User: The target is the crossover junction endodeoxyribonuclease RusA from Bradyrhizobium: MIVVTLPFPPSTNNLFINTSRGRIRSSKYDQWATEAGWELLRQRPAKAIGPVSLIFEFEAGKDKRKRDITNLLKAPEDLLVKHGIIEADDNTIVQSISANWNAEVTGVRIAIKPLQGNASHGSGTQQPA

The starting binder is: NHFAEEILDALVEIMYRLMKEFVRLAKENDGKDDDEYRRINRLLSRMAELFVELWRELDEEQQ

The two are predicted to dock like this:
């Protein structure tokens, strides 16, 4: 099981803004993605091969805002794909997601569980390619 | 290569600290959407991607 900890993510509603030049990433999303990307590099997590389950634990009581937990999933999931920690975010790879609030977590903690029976990739990390 | 991995680990830690300072300074400037801020932030993000590729190449060489 692979565990990473990232800064508290922006809501999906705040990832993009509309400008006269088109739809672009918000400065909050850009800043978060940069910080979280370096956090991932610093942690040097193992890479999951094949299907996974994701368990998200978000910092409870970060502030007084009412928050929809499902809006916090997109940015961290996209980051995991971008850095190759998981192979993709579609239904061939991400088989299930659970999300909880946790008072002992700072930011977000993500557990990445390789699914039972995906042994085809256990030794495949040794292939030249 | 153990030596190369130690150097890359040290470089990642240094860059991480610089990134944290950049984030702190951006927050102190009221978080305005600034083209120069966005440019520097994109450069930092691209550097992280470069390090991912370097780590991948080192892992492949160890096999």
């Amino acid at each position: 099981m692979i565990v990473v900890t990232l800064p508290f993510p922006p809501s999906t509603n705040n990832l993009f803004i509309n400008t006269s030049r088109g739809r672009i990433r918000s400065s909050k999303y850009d800043q978060w993605a940069t910080e979280a990307g370096w956090e991932l590099l610093r942690q040097r997590p193992a890479k999951a091969i094949g299907p996974v389950s994701l368990i998200f634990e978000f910092e409870a009581g970060k502030d007084k805002r009412k928050r929809d937990i499902t809006n916090l999933l997109k940015a961290p999931e996209d980051l995991l794909v971008k850095h190759g920690i998981i192979e993709a975010d579609d239904n061939t790879i991400v088989q299930s997601i659970s999300a909880n609030w946790n008072a002992e977590v700072t930011g977000v903690r993500i557990a990445i569980k390789p699914l039972q029976g995906n042994a085809s990739h256990g030794s495949g990390t040794q292939q030249p390619a | 290569n153990h030596f190369a991995e130690e150097i890359l680990d040290a470089l990642v830690e240094i860059m991480y600290r610089l990134m944290k300072e950049f984030v702190r300074l951006a927050k102190e400037n009221d978080g305005k959407d600034d083209d120069e801020y966005r440019r520097i932030n994109r450069l930092l993000s691209r550097m992280a991607e470069l390090f991912v590729e370097l780590w991948r190449e080192l892992d492949e060489e160890q096999q």

Where do they meet?

Expert: Two binder helices lie against a mostly helical patch of the target. The binder's M15, Y16, M19, M47, A48 and F51 gather around target W38. Nearby, the target offers hydrophobic L41, acidic D30, E35 and E39, and basic R42, R44 and K82. None of these binders has been made or assayed, so structures and binding effects alike are computed.

User: Will the target be bound less tightly after changing the binder's Y to R at position 16 and V to N at 23?

Expert: Yes, far less tightly, the prediction says. In the first helix, Y16 packs against target W38, E39 and R42 and hydrogen-bonds to E39, while V23 touches target E35. The mutant has no reliable placement, so the losses can't be traced to either substitution.

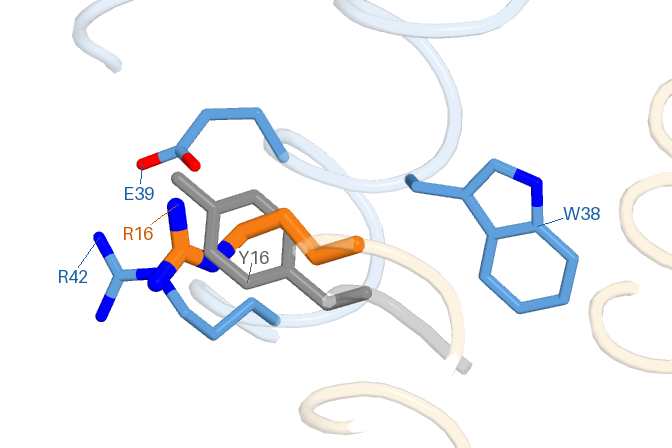
Y to R at binder position 16, with the old side chain gray, the new one orange, and target W38, E39 and R42 blue. These views use one predicted model apiece and draw its polar contacts as dashes; the text goes by what most predictions agree on, which may be fewer bonds.

User: Do D to Q at position 33 and E to Q at 49 improve complementarity?

Expert: No, predicted binding is about unchanged. Binder position 33, in a loop, loses a faint contact with target S27. Q49, in the second helix, still rests on target K82 but lacks the charge for a salt bridge, and binder V52 leaves target H83. The starting binder remains the best design so far.

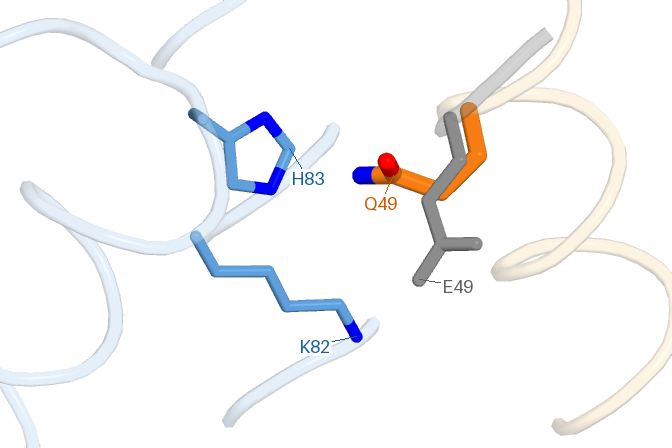
E to Q at binder position 49, with target K82 and H83.

User: Is binding better after E to Y at position 13 and K to S at 20, or not?

Expert: Not. It's predicted to be far worse. Binder E13 forms a salt bridge with target R42, and K20 grazes target E35 and E39. Both substitutions remove a charge that complements the target, which may be why no convincing complex emerges.

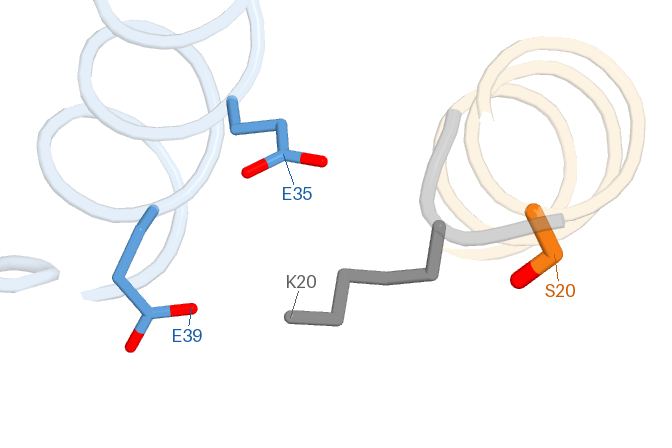
K to S at binder position 20, with target E35 and E39.

User: Would you keep or drop a mutant with K to Y at position 20 and K to R at 27?

Expert: Drop it; modelled binding suffers badly, leaving no trustworthy pose. These first-helix lysines only brush the target, K20 at E35 and E39, K27 at Q31. Such light contacts don't explain the loss, though this mutant again removes a positive charge beside the target's glutamates.

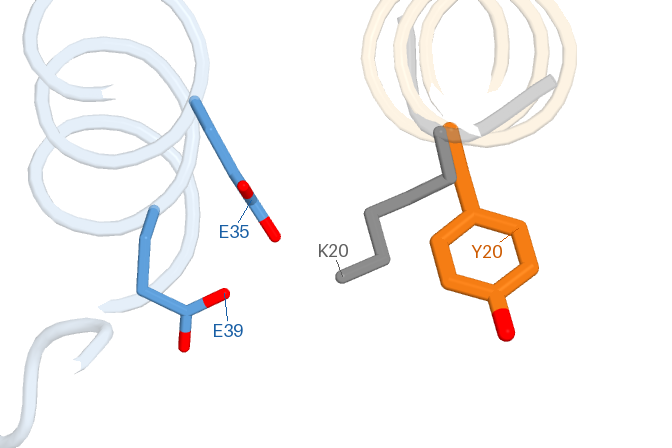
K to Y at binder position 20, with target E35 and E39.

User: Do R to K at position 38 and N to R at 41 favour binding or disfavour it?

Expert: They favour it in the prediction, making this the best design so far. Binder position 38 gives up its salt bridge to target D30 and now just skims target S27. Position 41 trades hydrogen bonds to target D30 and T34 for packing along D30, Q31 and T34. Arginine's long side chain may cover this patch better, but the substitutions share the credit.

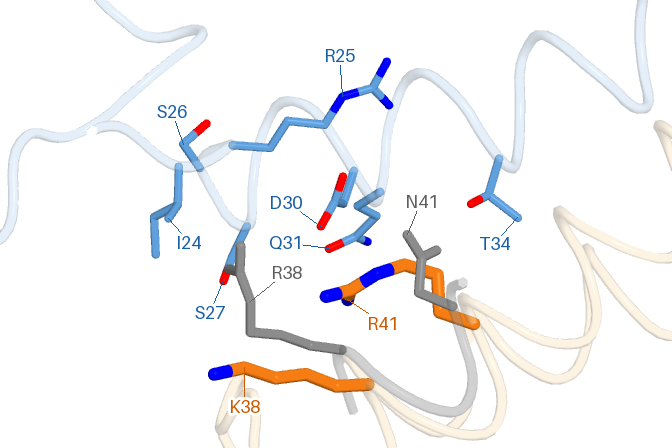
N to R at binder position 41 and R to K at 38, with target S27, D30, Q31 and T34.

User: Will L to F at position 44 and W to Y at 55 loosen the binder's hold?

Expert: Yes, the computed hold is much weaker, with no dependable placement. Beforehand, binder L44 hydrogen-bonds through its backbone to target W38, and W55 lies against target R44. A rigid phenyl ring might crowd the area around W38, but either substitution could be responsible.

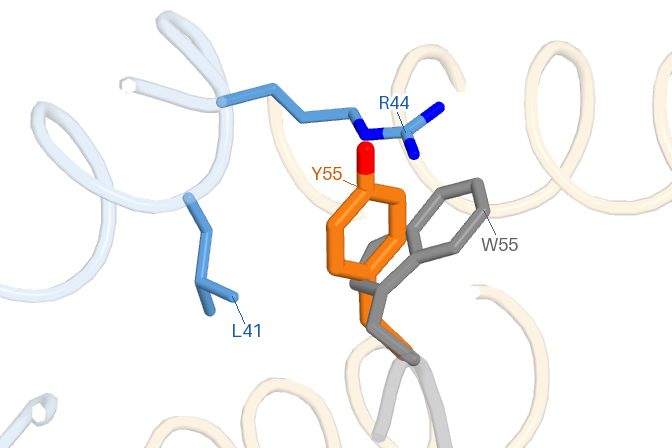
W to Y at binder position 55, overlaid on the earlier design's pose, with target L41 and R44.

User: Does Y to R at position 16, now with V to K at 52, improve the fit?

Expert: No, predicted binding worsens and the binder shifts. R16 keeps none of tyrosine's steady contacts with target W38, E39 and R42, and binder position 52 moves from target H83 to L41. Binder E5 and F22 gain contacts, while V12, R41 and L44 lose some. Arginine may be a poor replacement for a flat ring, especially beside the target's positive R42.

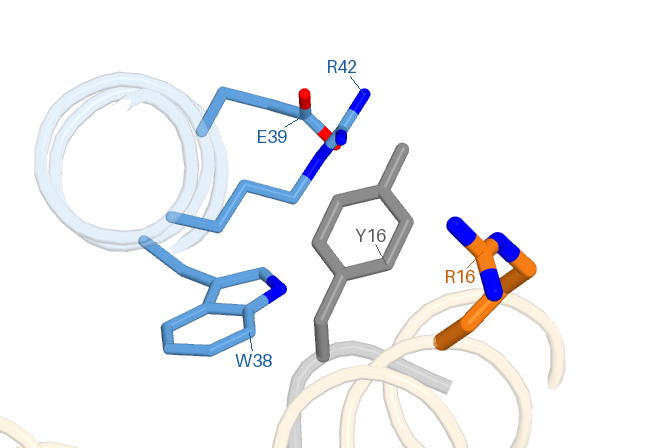
Y to R at binder position 16, with target W38, E39 and R42.

User: Is binding any better with M to L at position 47 and F to L at 51?

Expert: No, it's expected to be far worse, and the model finds no firm pose. Both original binder residues press on target W38, and F51 also reaches target L41. Leucine is hydrophobic too, so shape and reach probably matter here.

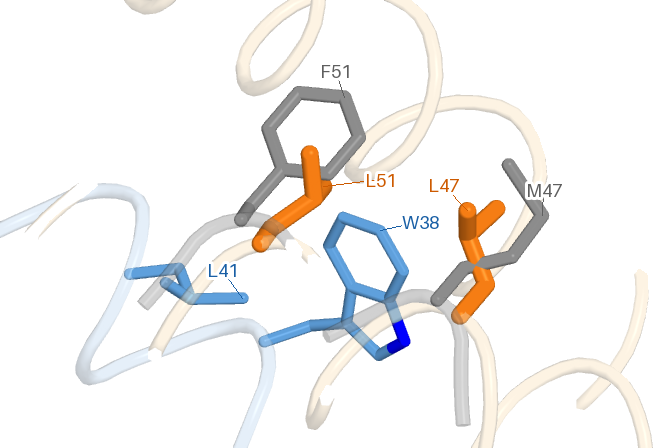
F to L at binder position 51 and M to L at 47, with target W38 and L41.

User: Keep or drop Y to F at position 16 with A to G at 48?

Expert: Drop it; predicted binding falls sharply and the placement becomes uncertain. Phenylalanine lacks the hydroxyl that binder Y16 offers target E39. Glycine removes the methyl group resting on target W38 and tends to destabilize helices. Either could account for the result.

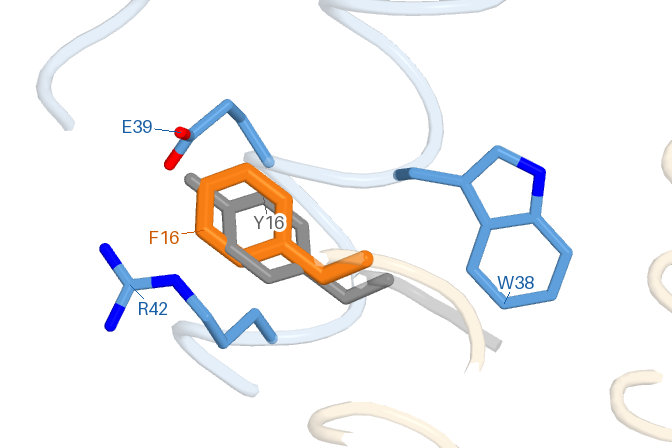
Y to F at binder position 16, with target W38, E39 and R42.

User: Do K to Y at position 27 and A to E at 48 help binding or hinder it?

Expert: They hinder it greatly in the model, which yields no credible complex. Binder K27 has no steady target contact to lose, whereas A48 sits against target W38. Burying a charge there could be costly, although the tyrosine can't be cleared.

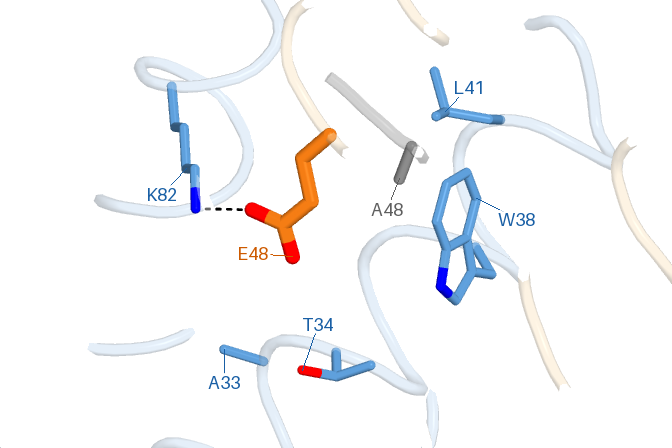
A to E at binder position 48, with target T34, W38, L41 and K82.

User: Will the target be held less tightly after M to R at position 15 and R to M at 41?

Expert: Yes, much less tightly by prediction, with no reliable pose. Binder M15 packs on target W38, and R41 on target D30, Q31 and T34. The swap puts a charge in the hydrophobic cluster and an apolar side chain on a polar patch, both plausible mismatches.

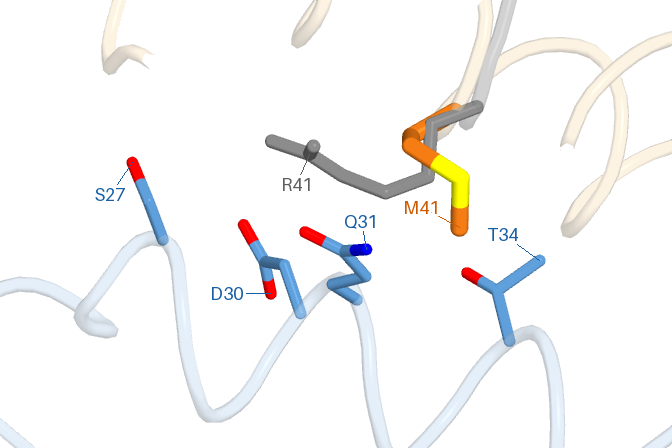
R to M at binder position 41, overlaid on the earlier design's pose, with target S27, D30, Q31 and T34.

User: Do D to N at position 9 and W to Y at 55 improve complementarity?

Expert: Yes, predicted binding improves, and this becomes the best design so far. Binder position 9 exchanges its salt bridge with target R44 for a hydrogen bond. Y55 keeps tryptophan's contact with target R44 and adds L41. Since tyrosine is accommodated here, suspicion for the earlier loss falls more on phenylalanine at binder position 44.

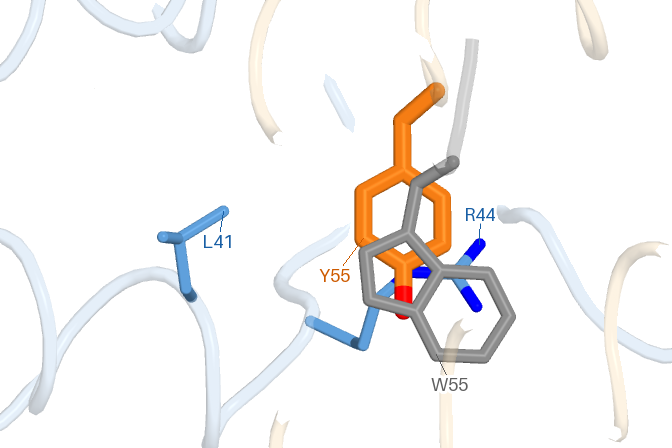
W to Y at binder position 55, with target L41 and R44.

User: Is binding better after E to D at position 5 and R to Y at 42, or not?

Expert: Not. It's computed to be worse. Binder E5 has by now a salt bridge with target R44, which the shorter aspartate loses. Binder position 42 loses its slight touch on target D30. Binder R56 also ends up near target K47, where like charges may repel.

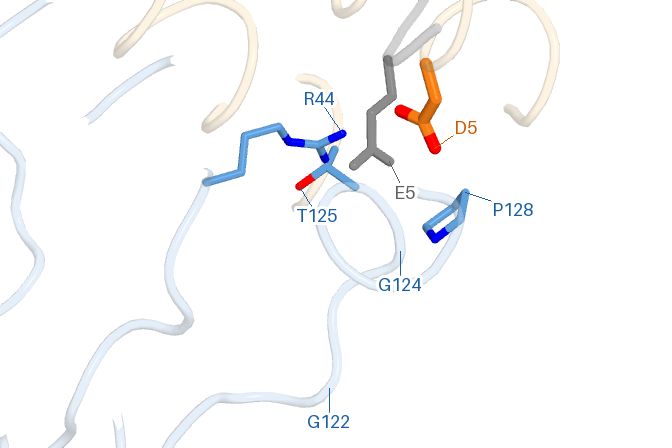
E to D at binder position 5, with target R44.

User: Would you keep V to A at position 23 with Q to Y at 63?

Expert: I'd drop it; expected binding suffers heavily, and no secure pose remains. Binder V23 packs against target E35, which alanine may be too small to reach, while Q63, at the binder's tail, has no steady contact. Both mutants replacing V23 fare badly, though each carries another substitution.

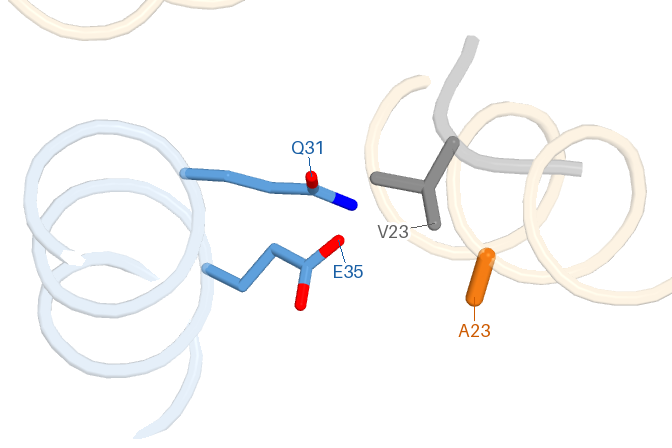
V to A at binder position 23, with target Q31 and E35.

User: Do E to W at position 13 and R to T at 41 favour binding or disfavour it?

Expert: Neither, the prediction suggests, so they aren't carried forward. Binder position 13 loses its salt bridge to target R42, and V12 loses contact with that arginine too. T41 still packs on target D30 and Q31, with a backbone hydrogen bond to T34. A new salt bridge from binder R42 to target D30, plus binder S45 touching target T34, may compensate.

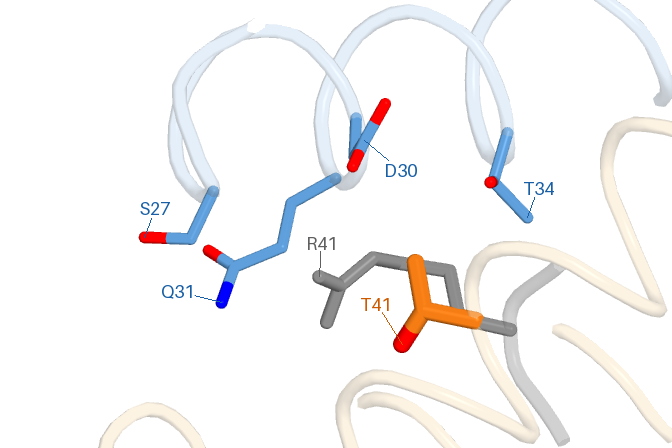
R to T at binder position 41, with target S27, D30, Q31 and T34.

User: Will binding be weaker after F to Q at position 51 and Y to F at 55?

Expert: Yes, far weaker in the model. Binder Q51 still touches target W38 and L41, but a polar amide probably suits them less than an aromatic ring does. F55 loses tyrosine's steady contacts with target L41 and R44.

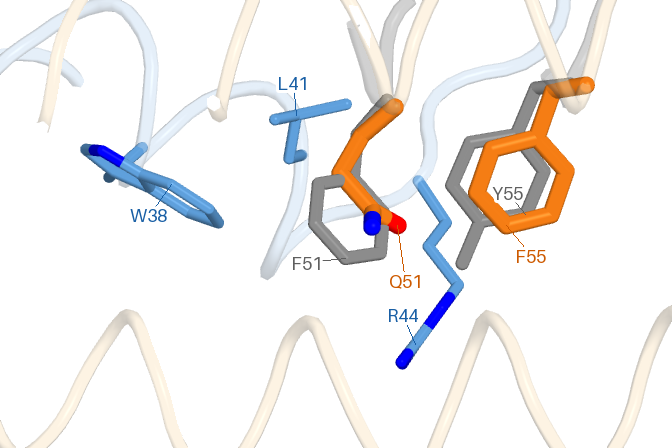
F to Q at binder position 51 and Y to F at 55, with target W38, L41 and R44.

User: Do E to Y at position 5 and Y to L at 55 make a better interface?

Expert: No, predicted binding stays about level, so the best design so far stands. Binder Y5 loses the salt bridge to target R44, and L55 only grazes target L41. These contacts look dispensable, which hints that position 51 drives the previous mutant's loss, and that the salt bridge alone doesn't explain the loss with aspartate at 5.

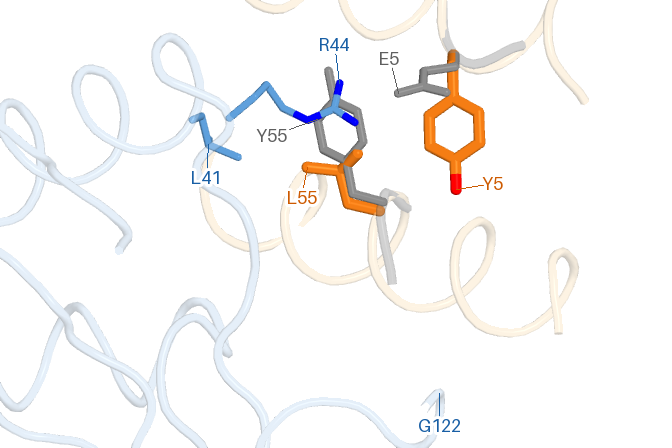
Y to L at binder position 55 and E to Y at 5, with target L41 and R44.

User: Is binding better with A to N at position 48 and E to D at 49, or not?

Expert: Better, yes, as predicted, and both substitutions are kept. Binder N48 retains alanine's contact with target W38, adds packing on G37, and hydrogen-bonds to the target's G37 backbone and H83. D49 keeps the salt bridge to target K82 with less packing. A compact, neutral amide may fit where glycine offers too little and glutamate brings a charge, though neither substitution is isolated.

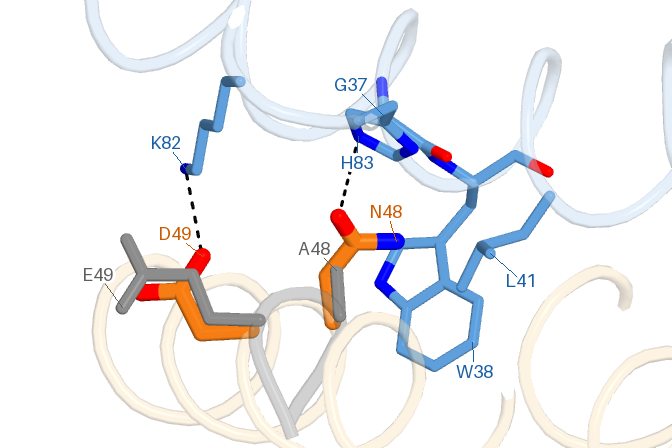
A to N at binder position 48 and E to D at 49, with target G37, W38, L41, K82 and H83.

User: Which design comes out best overall?

Expert: That last mutant, with a confidently modelled interface and far better predicted binding than the start. It carries N9, K38, R41, N48, D49 and Y55: NHFAEEILNALVEIMYRLMKEFVRLAKENDGKDDDEYKRIRRLLSRMNDLFVELYRELDEEQQ

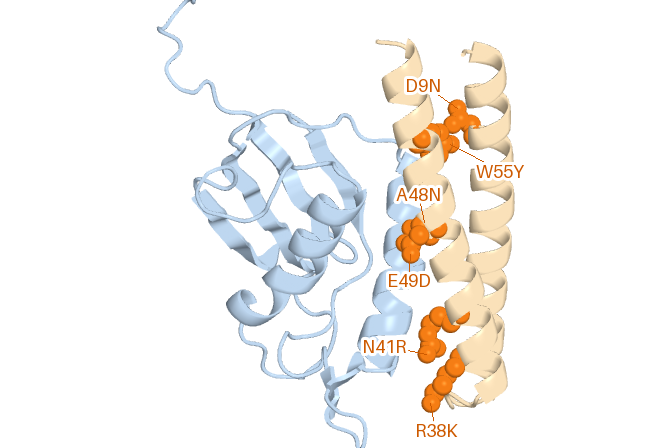
The final complex, with the target pale blue, the binder pale orange, and side chains that differ from the start as orange spheres.

User: What does this target want from a binder?

Expert: The predictions favour a close-fitting cluster around target W38, built from the binder's V12, M15, Y16, M19, M47 and F51, with L44 contributing a backbone hydrogen bond. Tyrosine at 16 supplies both a ring and a hydrogen bond to target E39, and valine at 23 covers target E35.

Around that core, they favour polar partners: binder N48 for target G37 and H83, and arginine or threonine at 41 for the target's D30 to T34 patch. The final salt bridges pair binder E13, K20, D49 and D59 with target R42, E39, K82 and K47 respectively, although those from 13 and 49 can be lost at little predicted cost.

Because the substitutions come in pairs, the cautions are inferences. The predictions argue against adding charge or trimming side chains around target W38, putting phenylalanine at binder position 44, and replacing binder Y16, K20, V23 or F51.